Reading a minibinder interface on ADP-ribosylation/crystallin J1

The surface this binder covers is a helix rich in aromatic side chains, flanked by loops that mix hydrophobic and charged residues. It belongs to ADP-ribosylation/crystallin J1 from Eubacteriales, and the sequence here may be one domain of that protein. Every structure and binding outcome below is computed, not measured.

Target sequence: MILYRPVGTKELELIKQSEYTKYPARLPEQPIFYPVLNEKYATEIAVWNAKYNDDHKGYVTKFEIDDEYFQHFDIHTVGASYQQEIWVLAQAMEKMHQHMIGKIQVICEIYVNNSVSIF

Starting minibinder, 91 residues: MSLKEKRRKVKSAFEELEEEFQKLVEEVKERVKGNEEKERALEFHKDLLEGRLKRIIKAAEFGKIDVETAKKIVKALIKSLEKFAEDILKD

This is the structural model for those sequences.
Amino acid sequence: MILYRPVGTKELELIKQSEYTKYPARLPEQPIFYPVLNEKYATEIAVWNAKYNDDHKGYVTKFEIDDEYFQHFDIHTVGASYQQEIWVLAQAMEKMHQHMIGKIQVICEIYVNNSVSIF
Amino acid sequence: MSLKEKRRKVKSAFEELEEEFQKLVEEVKERVKGNEEKERALEFHKDLLEGRLKRIIKAAEFGKIDVETAKKIVKALIKSLEKFAEDILKD
Repeated sequence: MILYRPVGTKELELIKQSEYTKYPARLPEQPIFYPVLNEKYATEIAVWNAKYNDDHKGYVTKFEIDDEYFQHFDIHTVGASYQQEIWVLAQAMEKMHQHMIGKIQVICEIYVNNSVSIF
Repeated sequence: MSLKEKRRKVKSAFEELEEEFQKLVEEVKERVKGNEEKERALEFHKDLLEGRLKRIIKAAEFGKIDVETAKKIVKALIKSLEKFAEDILKD
């Protein structure tokens, strides 16, 4: 099953340090990792985050987990029909990484110009 | 206690957190009023976080997630909205 994760520069640096094998562990106050099922949705999140983050950069990452493991998750539609995600508890992140097929891929790099309106 | 009554009791345990979320949305909405781009950004993030919040509460109502874990998740969603608000209310 192919999943997507929009990330910022700091998270991408940690992914790179893992040689693209792991997403960073969740902080105690961030109990859920939210991979999404649709590239368009991941891209929308990345673009909106880049508009308002410090370096105006965002990245869309892609990873695969085996289909048997994926079947343990409920699919949550949190808005429009394409806005689908699964919920990976922080303590389940290590198990998720063990079920990954291949490495994390960066499939889109986003830079949002904060250009001033000419008029 | 009937299944329906148990679900209602669990749902009422989140009422205060839901009010906190909506209060924050209304506060930010007022502060970005007139800035069309920031209004759209708030609407997008509010819809995302509210969608998660409502589904987490429903999962707790149906016993799919324990109430304490669900409260932690809802509090984290409120914190995410707070962080987003800080970001869009800068300059």

The binder's second helix lies across the target's Trp48, Tyr52 and Trp87, while its third reaches the target's Pro31, Ile32, Tyr52 and Asp54. Each candidate mutates the best design so far and is compared with it.

The first candidate pairs R40F with I56L, both in helix 2, and the predicted call is much worse. Binder Arg40 rests on target Trp48, and binder Ile56 on target Trp87. Although both replacements are hydrophobic, the mutant has no reliable docked arrangement, and neither mutation can be blamed alone.

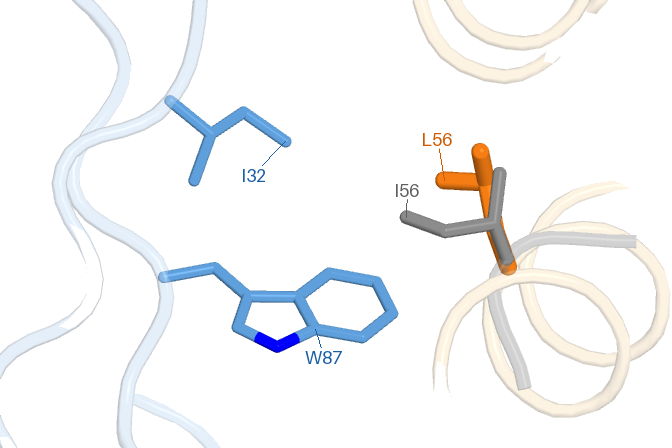
I56L beside target Ile32 and Trp87, with the old side chain gray, the new one orange and target residues blue. Dashes in these pictures mark polar contacts in a single prediction; the text counts only contacts that most of the models share.

For R52V with I73Q versus the starting design, the predicted advantage goes to the start. Binder Arg52, in helix 2, lies against target Tyr34 and forms a salt bridge with Glu85; binder Ile73, in helix 3, covers target Pro31 and Ile32. The mutant's placement is uncertain. Losing the charge, putting a polar group on a hydrophobic patch, or both could be responsible.

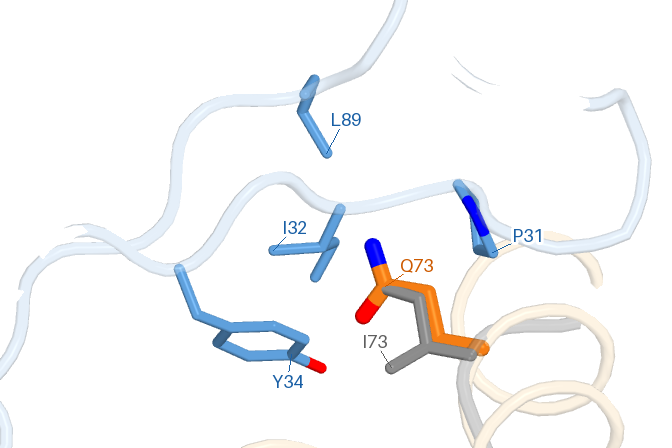
I73Q, laid onto the earlier design's pose, near target Pro31, Ile32, Tyr34 and Leu89.

Once H45M enters helix 2, the design is predicted to bind much more tightly. Histidine sits against target Trp48 and hydrogen-bonds to Asn49, whereas methionine only grazes Asn49. Elsewhere, binder Glu37 settles against target Lys51, binder Lys64 pairs with target Asp74, and binder Phe84 meets target Tyr52. Flexible methionine may let the whole interface seat better. H45M is carried forward.

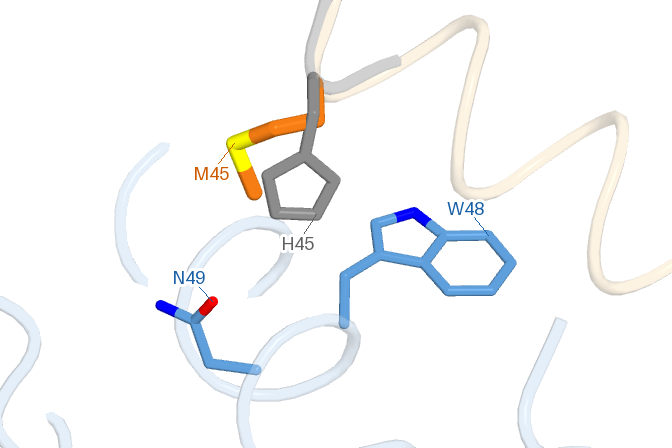
H45M with target Trp48 and Asn49.

The next candidate is R55Y, in helix 2, and its predicted call is much worse. Arginine lies along the target's His76, Val78 and Trp87; with tyrosine, the complex cannot be modelled confidently. A rigid ring may be unable to follow these loops as a long, flexible chain does.

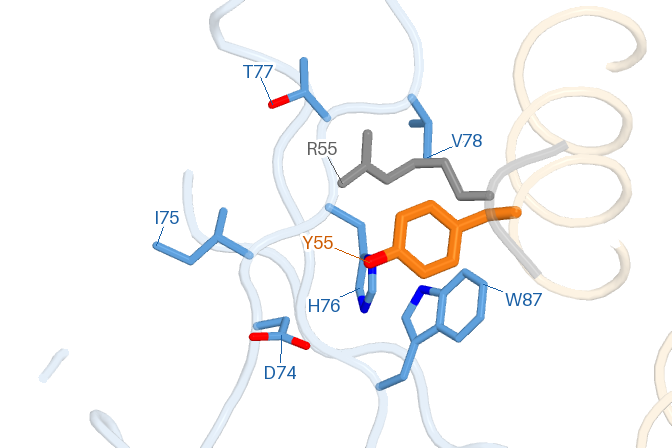
R55Y near target Asp74 through Val78 and Trp87.

Set L77V against the best design so far, and the existing design has a large predicted advantage. Leu77, in helix 3, only brushes target Tyr34, yet the valine mutant has no dependable placement. So light a contact does not explain this; valine may disturb the binder's own helix or core.

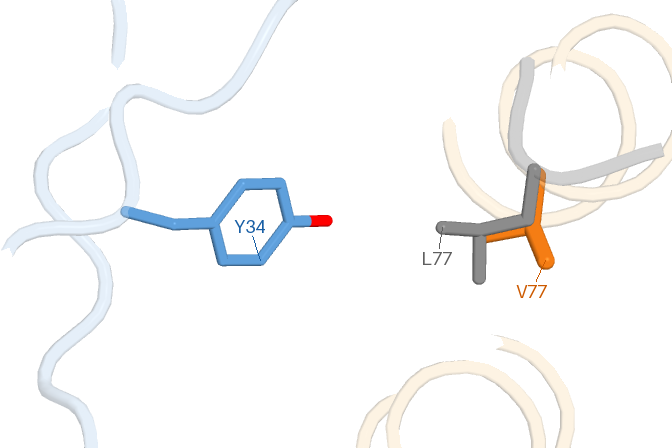
L77V beside target Tyr34.

With D91S at its C-terminus, the binder is predicted to become tighter. Aspartate just skims target Tyr52 and His56, while serine packs against Tyr52, and binder Phe84 gains contact with target Trp48. A small neutral residue plausibly sits more easily beside the ring than a charged one. D91S stays.

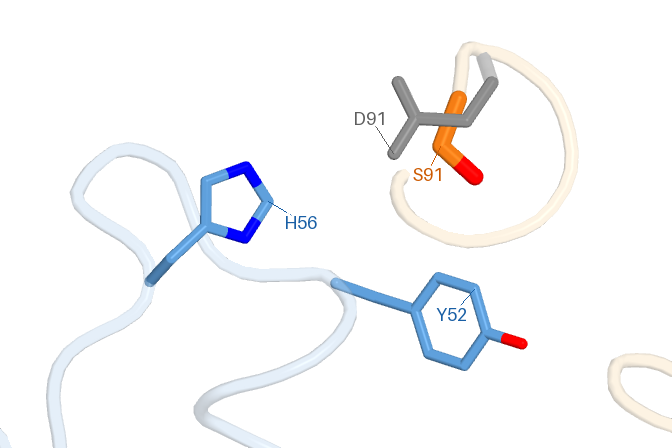
D91S with target Tyr52 and His56.

K64R, in a binder loop, draws a predicted call of no real difference. Lysine now only grazes target Asp74, and arginine makes no lasting target contact, suggesting that this position contributes little. Lysine is retained.

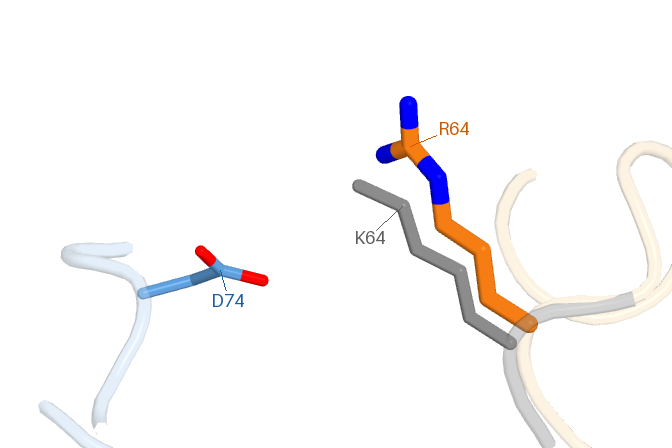
K64R near target Asp74.

In R55S versus the best design so far, the predicted advantage lies with arginine. The long side chain spans target His76, Thr77 and Trp87, but serine keeps only Trp87. A close approach between binder Asp87 and target Asp54 also disappears, though that relief evidently does not compensate.

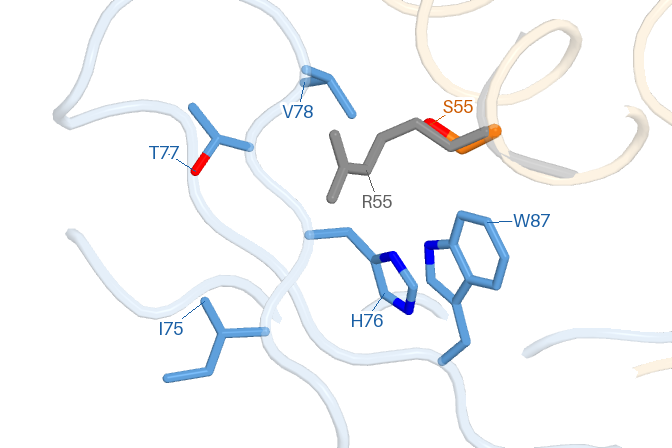
R55S near target Ile75 through Val78 and Trp87.

Once R55E is introduced, the binder is expected to be weaker. Glutamate also holds only target Trp87, and binder Phe84 leaves target Trp48. Together with tyrosine and serine, this suggests that the site suits arginine's combination of reach, flexibility and positive charge.

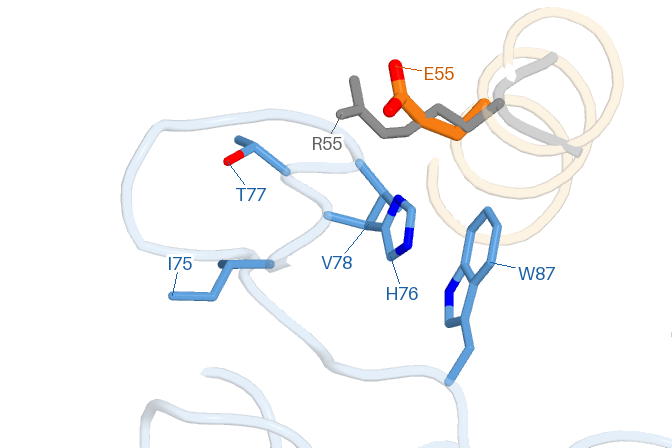
R55E near target Ile75 through Val78 and Trp87.

For A41G, in helix 2, the predicted call is better. Alanine touches target Trp48 and Tyr52; glycine hardly reaches Trp48, and binder Phe84 loses its contact with that ring. Fewer contacts do not explain a gain, and glycine usually destabilizes helices, but removing the methyl group may give the target's rings room. A41G is kept.

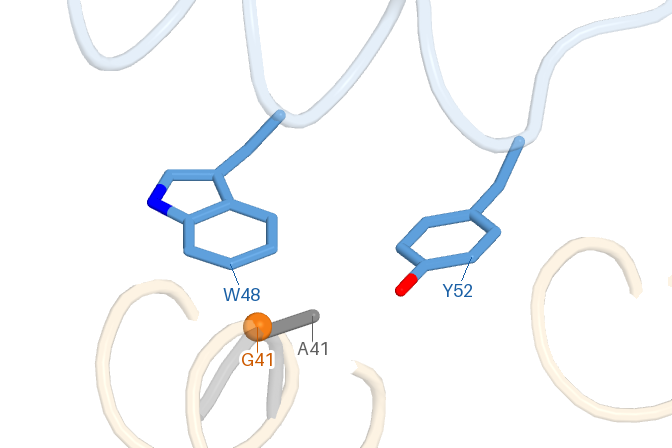
A41G with target Trp48 and Tyr52.

A76S, in helix 3, against the best design so far is a predicted tie. Alanine lightly touches target Glu29 and Pro31, while serine rests more fully on Pro31. A small hydroxyl seems tolerated without adding much, and alanine remains.

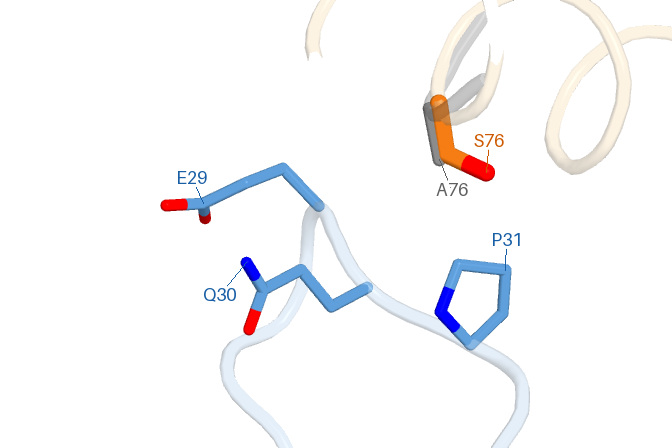
A76S beside target Glu29, Gln30 and Pro31.

With R40E, the binder is predicted to be neither tighter nor weaker. Both side chains lie on target Trp48. Since reversing the charge changes so little, the contact probably relies on the flexible hydrocarbon stem they share. Arginine stays.

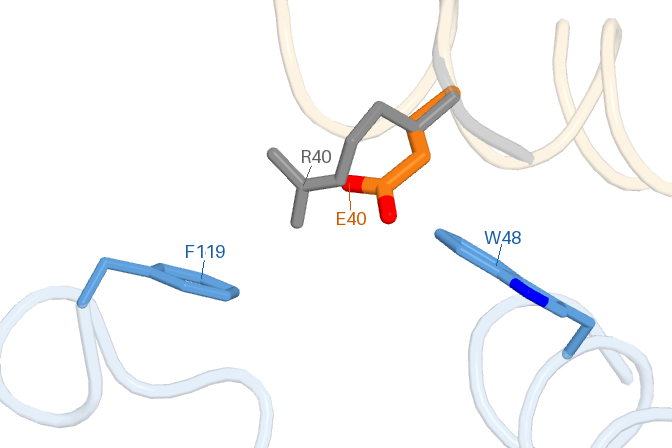
R40E with target Trp48 and Phe119.

R52H receives a predicted call of much worse. Arginine's packing on target Tyr34 and salt bridge to Glu85 give way to a complex with no trustworthy arrangement. Histidine is shorter and mostly uncharged, so it probably cannot do both jobs.

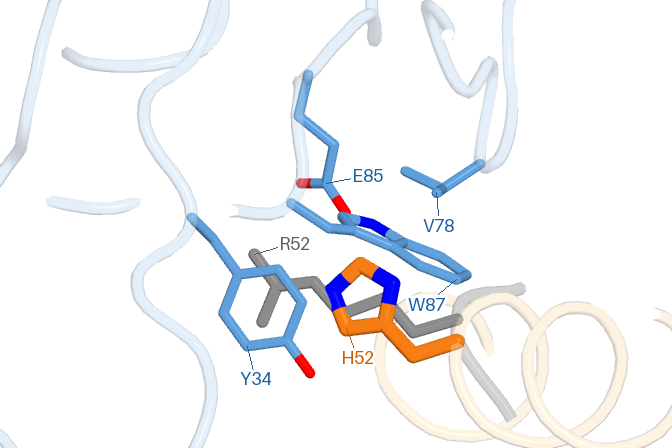
R52H among target Tyr34, Val78, Glu85 and Trp87.

Comparing R40W with the best design so far, the predicted advantage goes to the existing design. Tryptophan meets target Trp48 just as arginine does, so the contacts leave the loss unexplained. Given that glutamate is tolerated, a bulky ring may simply fit less well.

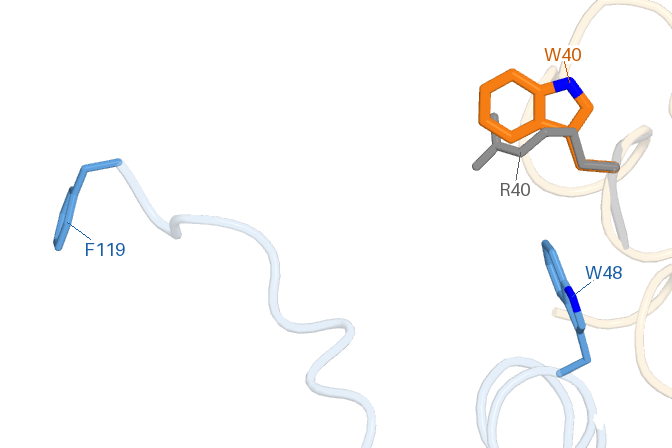
R40W with target Trp48 and Phe119.

Once D87T is placed in helix 3, the binder is predicted to be far weaker. Aspartate lies on target Tyr52, close to the like-charged Asp54; threonine keeps the Tyr52 contact and removes the apparent repulsion. These contacts would suggest a gain, so the cause may lie elsewhere, perhaps in threonine's branched shape within a helix.

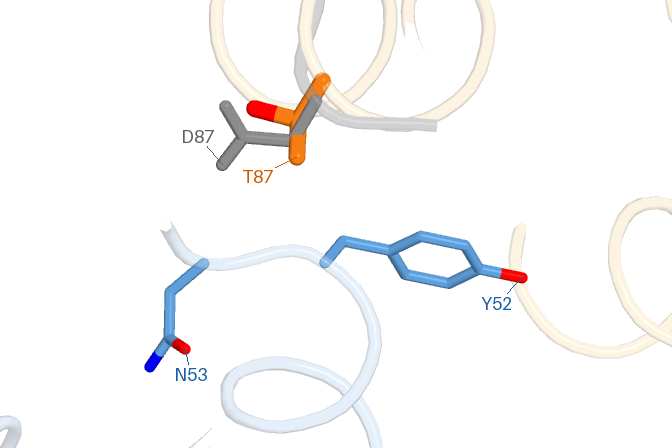
D87T beside target Tyr52 and Asn53.

The predicted call on A76T is worse. Where alanine skims target Glu29 and Pro31, threonine presses on Glu29, and binder Ile73 loses target Pro31. Serine is tolerated here, so the extra methyl group may nudge helix 3 away from the loop.

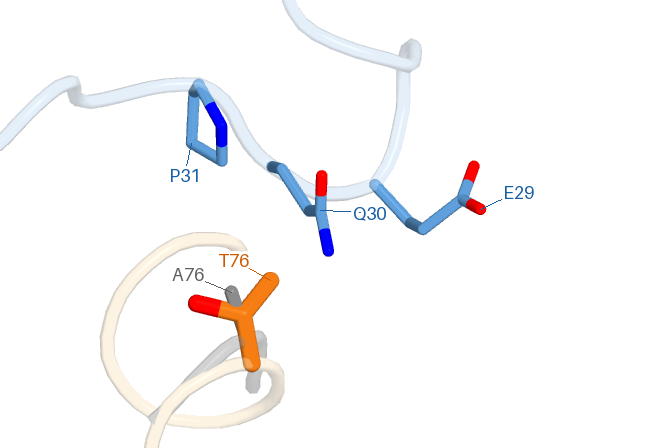
A76T beside target Glu29, Gln30 and Pro31.

For M45V with I56F versus the best design so far, prediction strongly favors the existing design. Valine gives up methionine's light touch on target Asn49, while phenylalanine extends isoleucine's Trp87 contact to target Ile32 and Tyr34. The larger ring may crowd the site, or valine may suit the helix poorly; the pair cannot separate these possibilities.

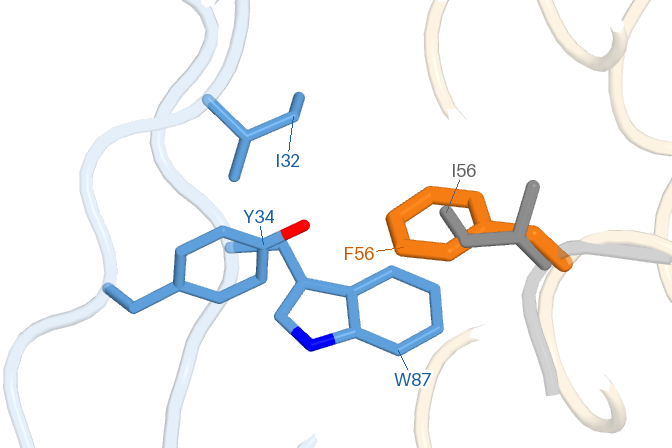
I56F with target Ile32, Tyr34 and Trp87.

Once R52K and the helix 3 mutation F84M are introduced, the binder is predicted to be much weaker. Lysine preserves the contacts with target Tyr34 and Glu85, salt bridge included, and adds Val78. Methionine trades phenylalanine's target Tyr52 for Trp48. Binder Met45 and Ile88 gain target Trp48, and binder Ile65 gains target Trp87, but binder Glu37 and Arg40 lose Trp48, and binder Lys38 loses Tyr52. The interface seems to shift unfavorably, through either mutation or both.

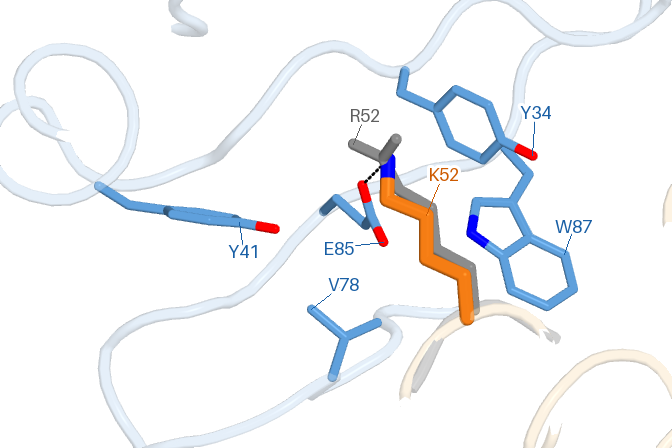
R52K among target Tyr34, Tyr41, Val78, Glu85 and Trp87.

I56A together with T69L, in helix 3, has a predicted call of better. Alanine keeps isoleucine's contact with target Trp87, and leucine reaches target Leu89 where threonine has no stable partner. Binder Arg52 and Ile73 both gain target Trp87, although Ile73 leaves Pro31. A smaller side chain may let its neighbors close around the ring while leucine adds a hydrophobic contact, but the credit belongs to the pair. Both are kept.

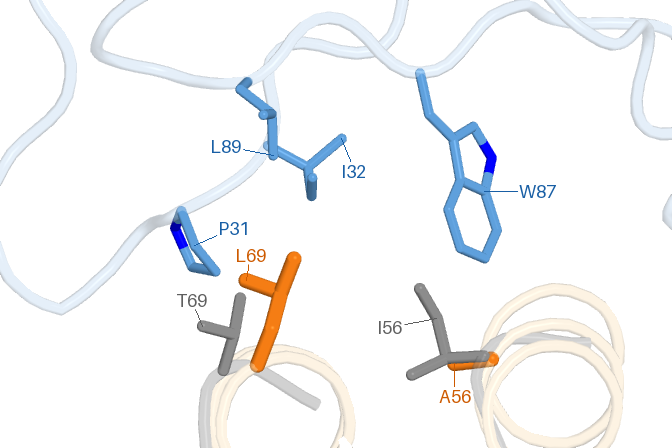
I56A and T69L with target Pro31, Ile32, Trp87 and Leu89.

That candidate is the best overall. It carries A41G, H45M, I56A, T69L and D91S, has a confidently modelled interface, and is predicted to bind far better than the start.

Final sequence: MSLKEKRRKVKSAFEELEEEFQKLVEEVKERVKGNEEKERGLEFMKDLLEGRLKRAIKAAEFGKIDVELAKKIVKALIKSLEKFAEDILKS

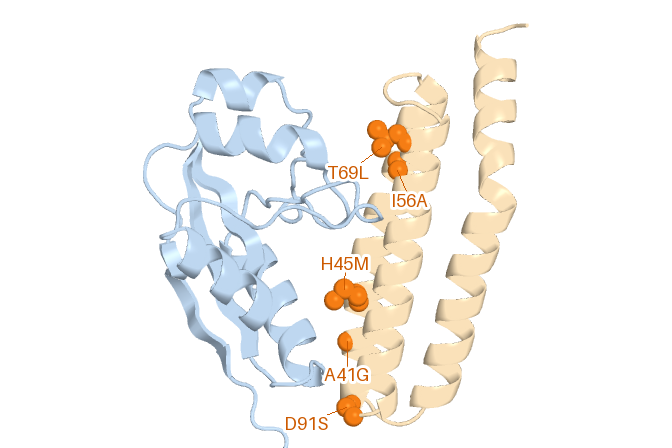
The final complex, with the target pale blue, the binder pale orange and side chains that differ from the start as orange spheres.

The predictions favor a binder that covers two aromatic regions without crowding them. On the target's helix, binder Phe44 and Leu48 cover Tyr41, Ile45 and Trp48, while binder Lys38, Phe84, Asp87 and Ile88 surround target Tyr52. Binder Glu37 and Lys90 add salt bridges to target Lys51 and Asp54. Most of these contacts are not tested individually. Nearby, the predictions prefer glycine at binder position 41, methionine at 45, serine at 91 and a flexible side chain of either charge at 40.

Around target Trp87, they favor arginine at binder positions 52 and 55, the first pairing with target Glu85 and the second hydrogen-bonding to target His76. They also favor a small residue at 56 combined with leucine at 69, alongside hydrophobic Ile73. What they discourage is replacing either arginine, adding a bulky ring at 40, or putting the branched threonine at 76 or 87 or valine at 77. Extra contacts and tidier charges do not reliably improve predicted binding here, so judge each mutation by how the whole interface responds.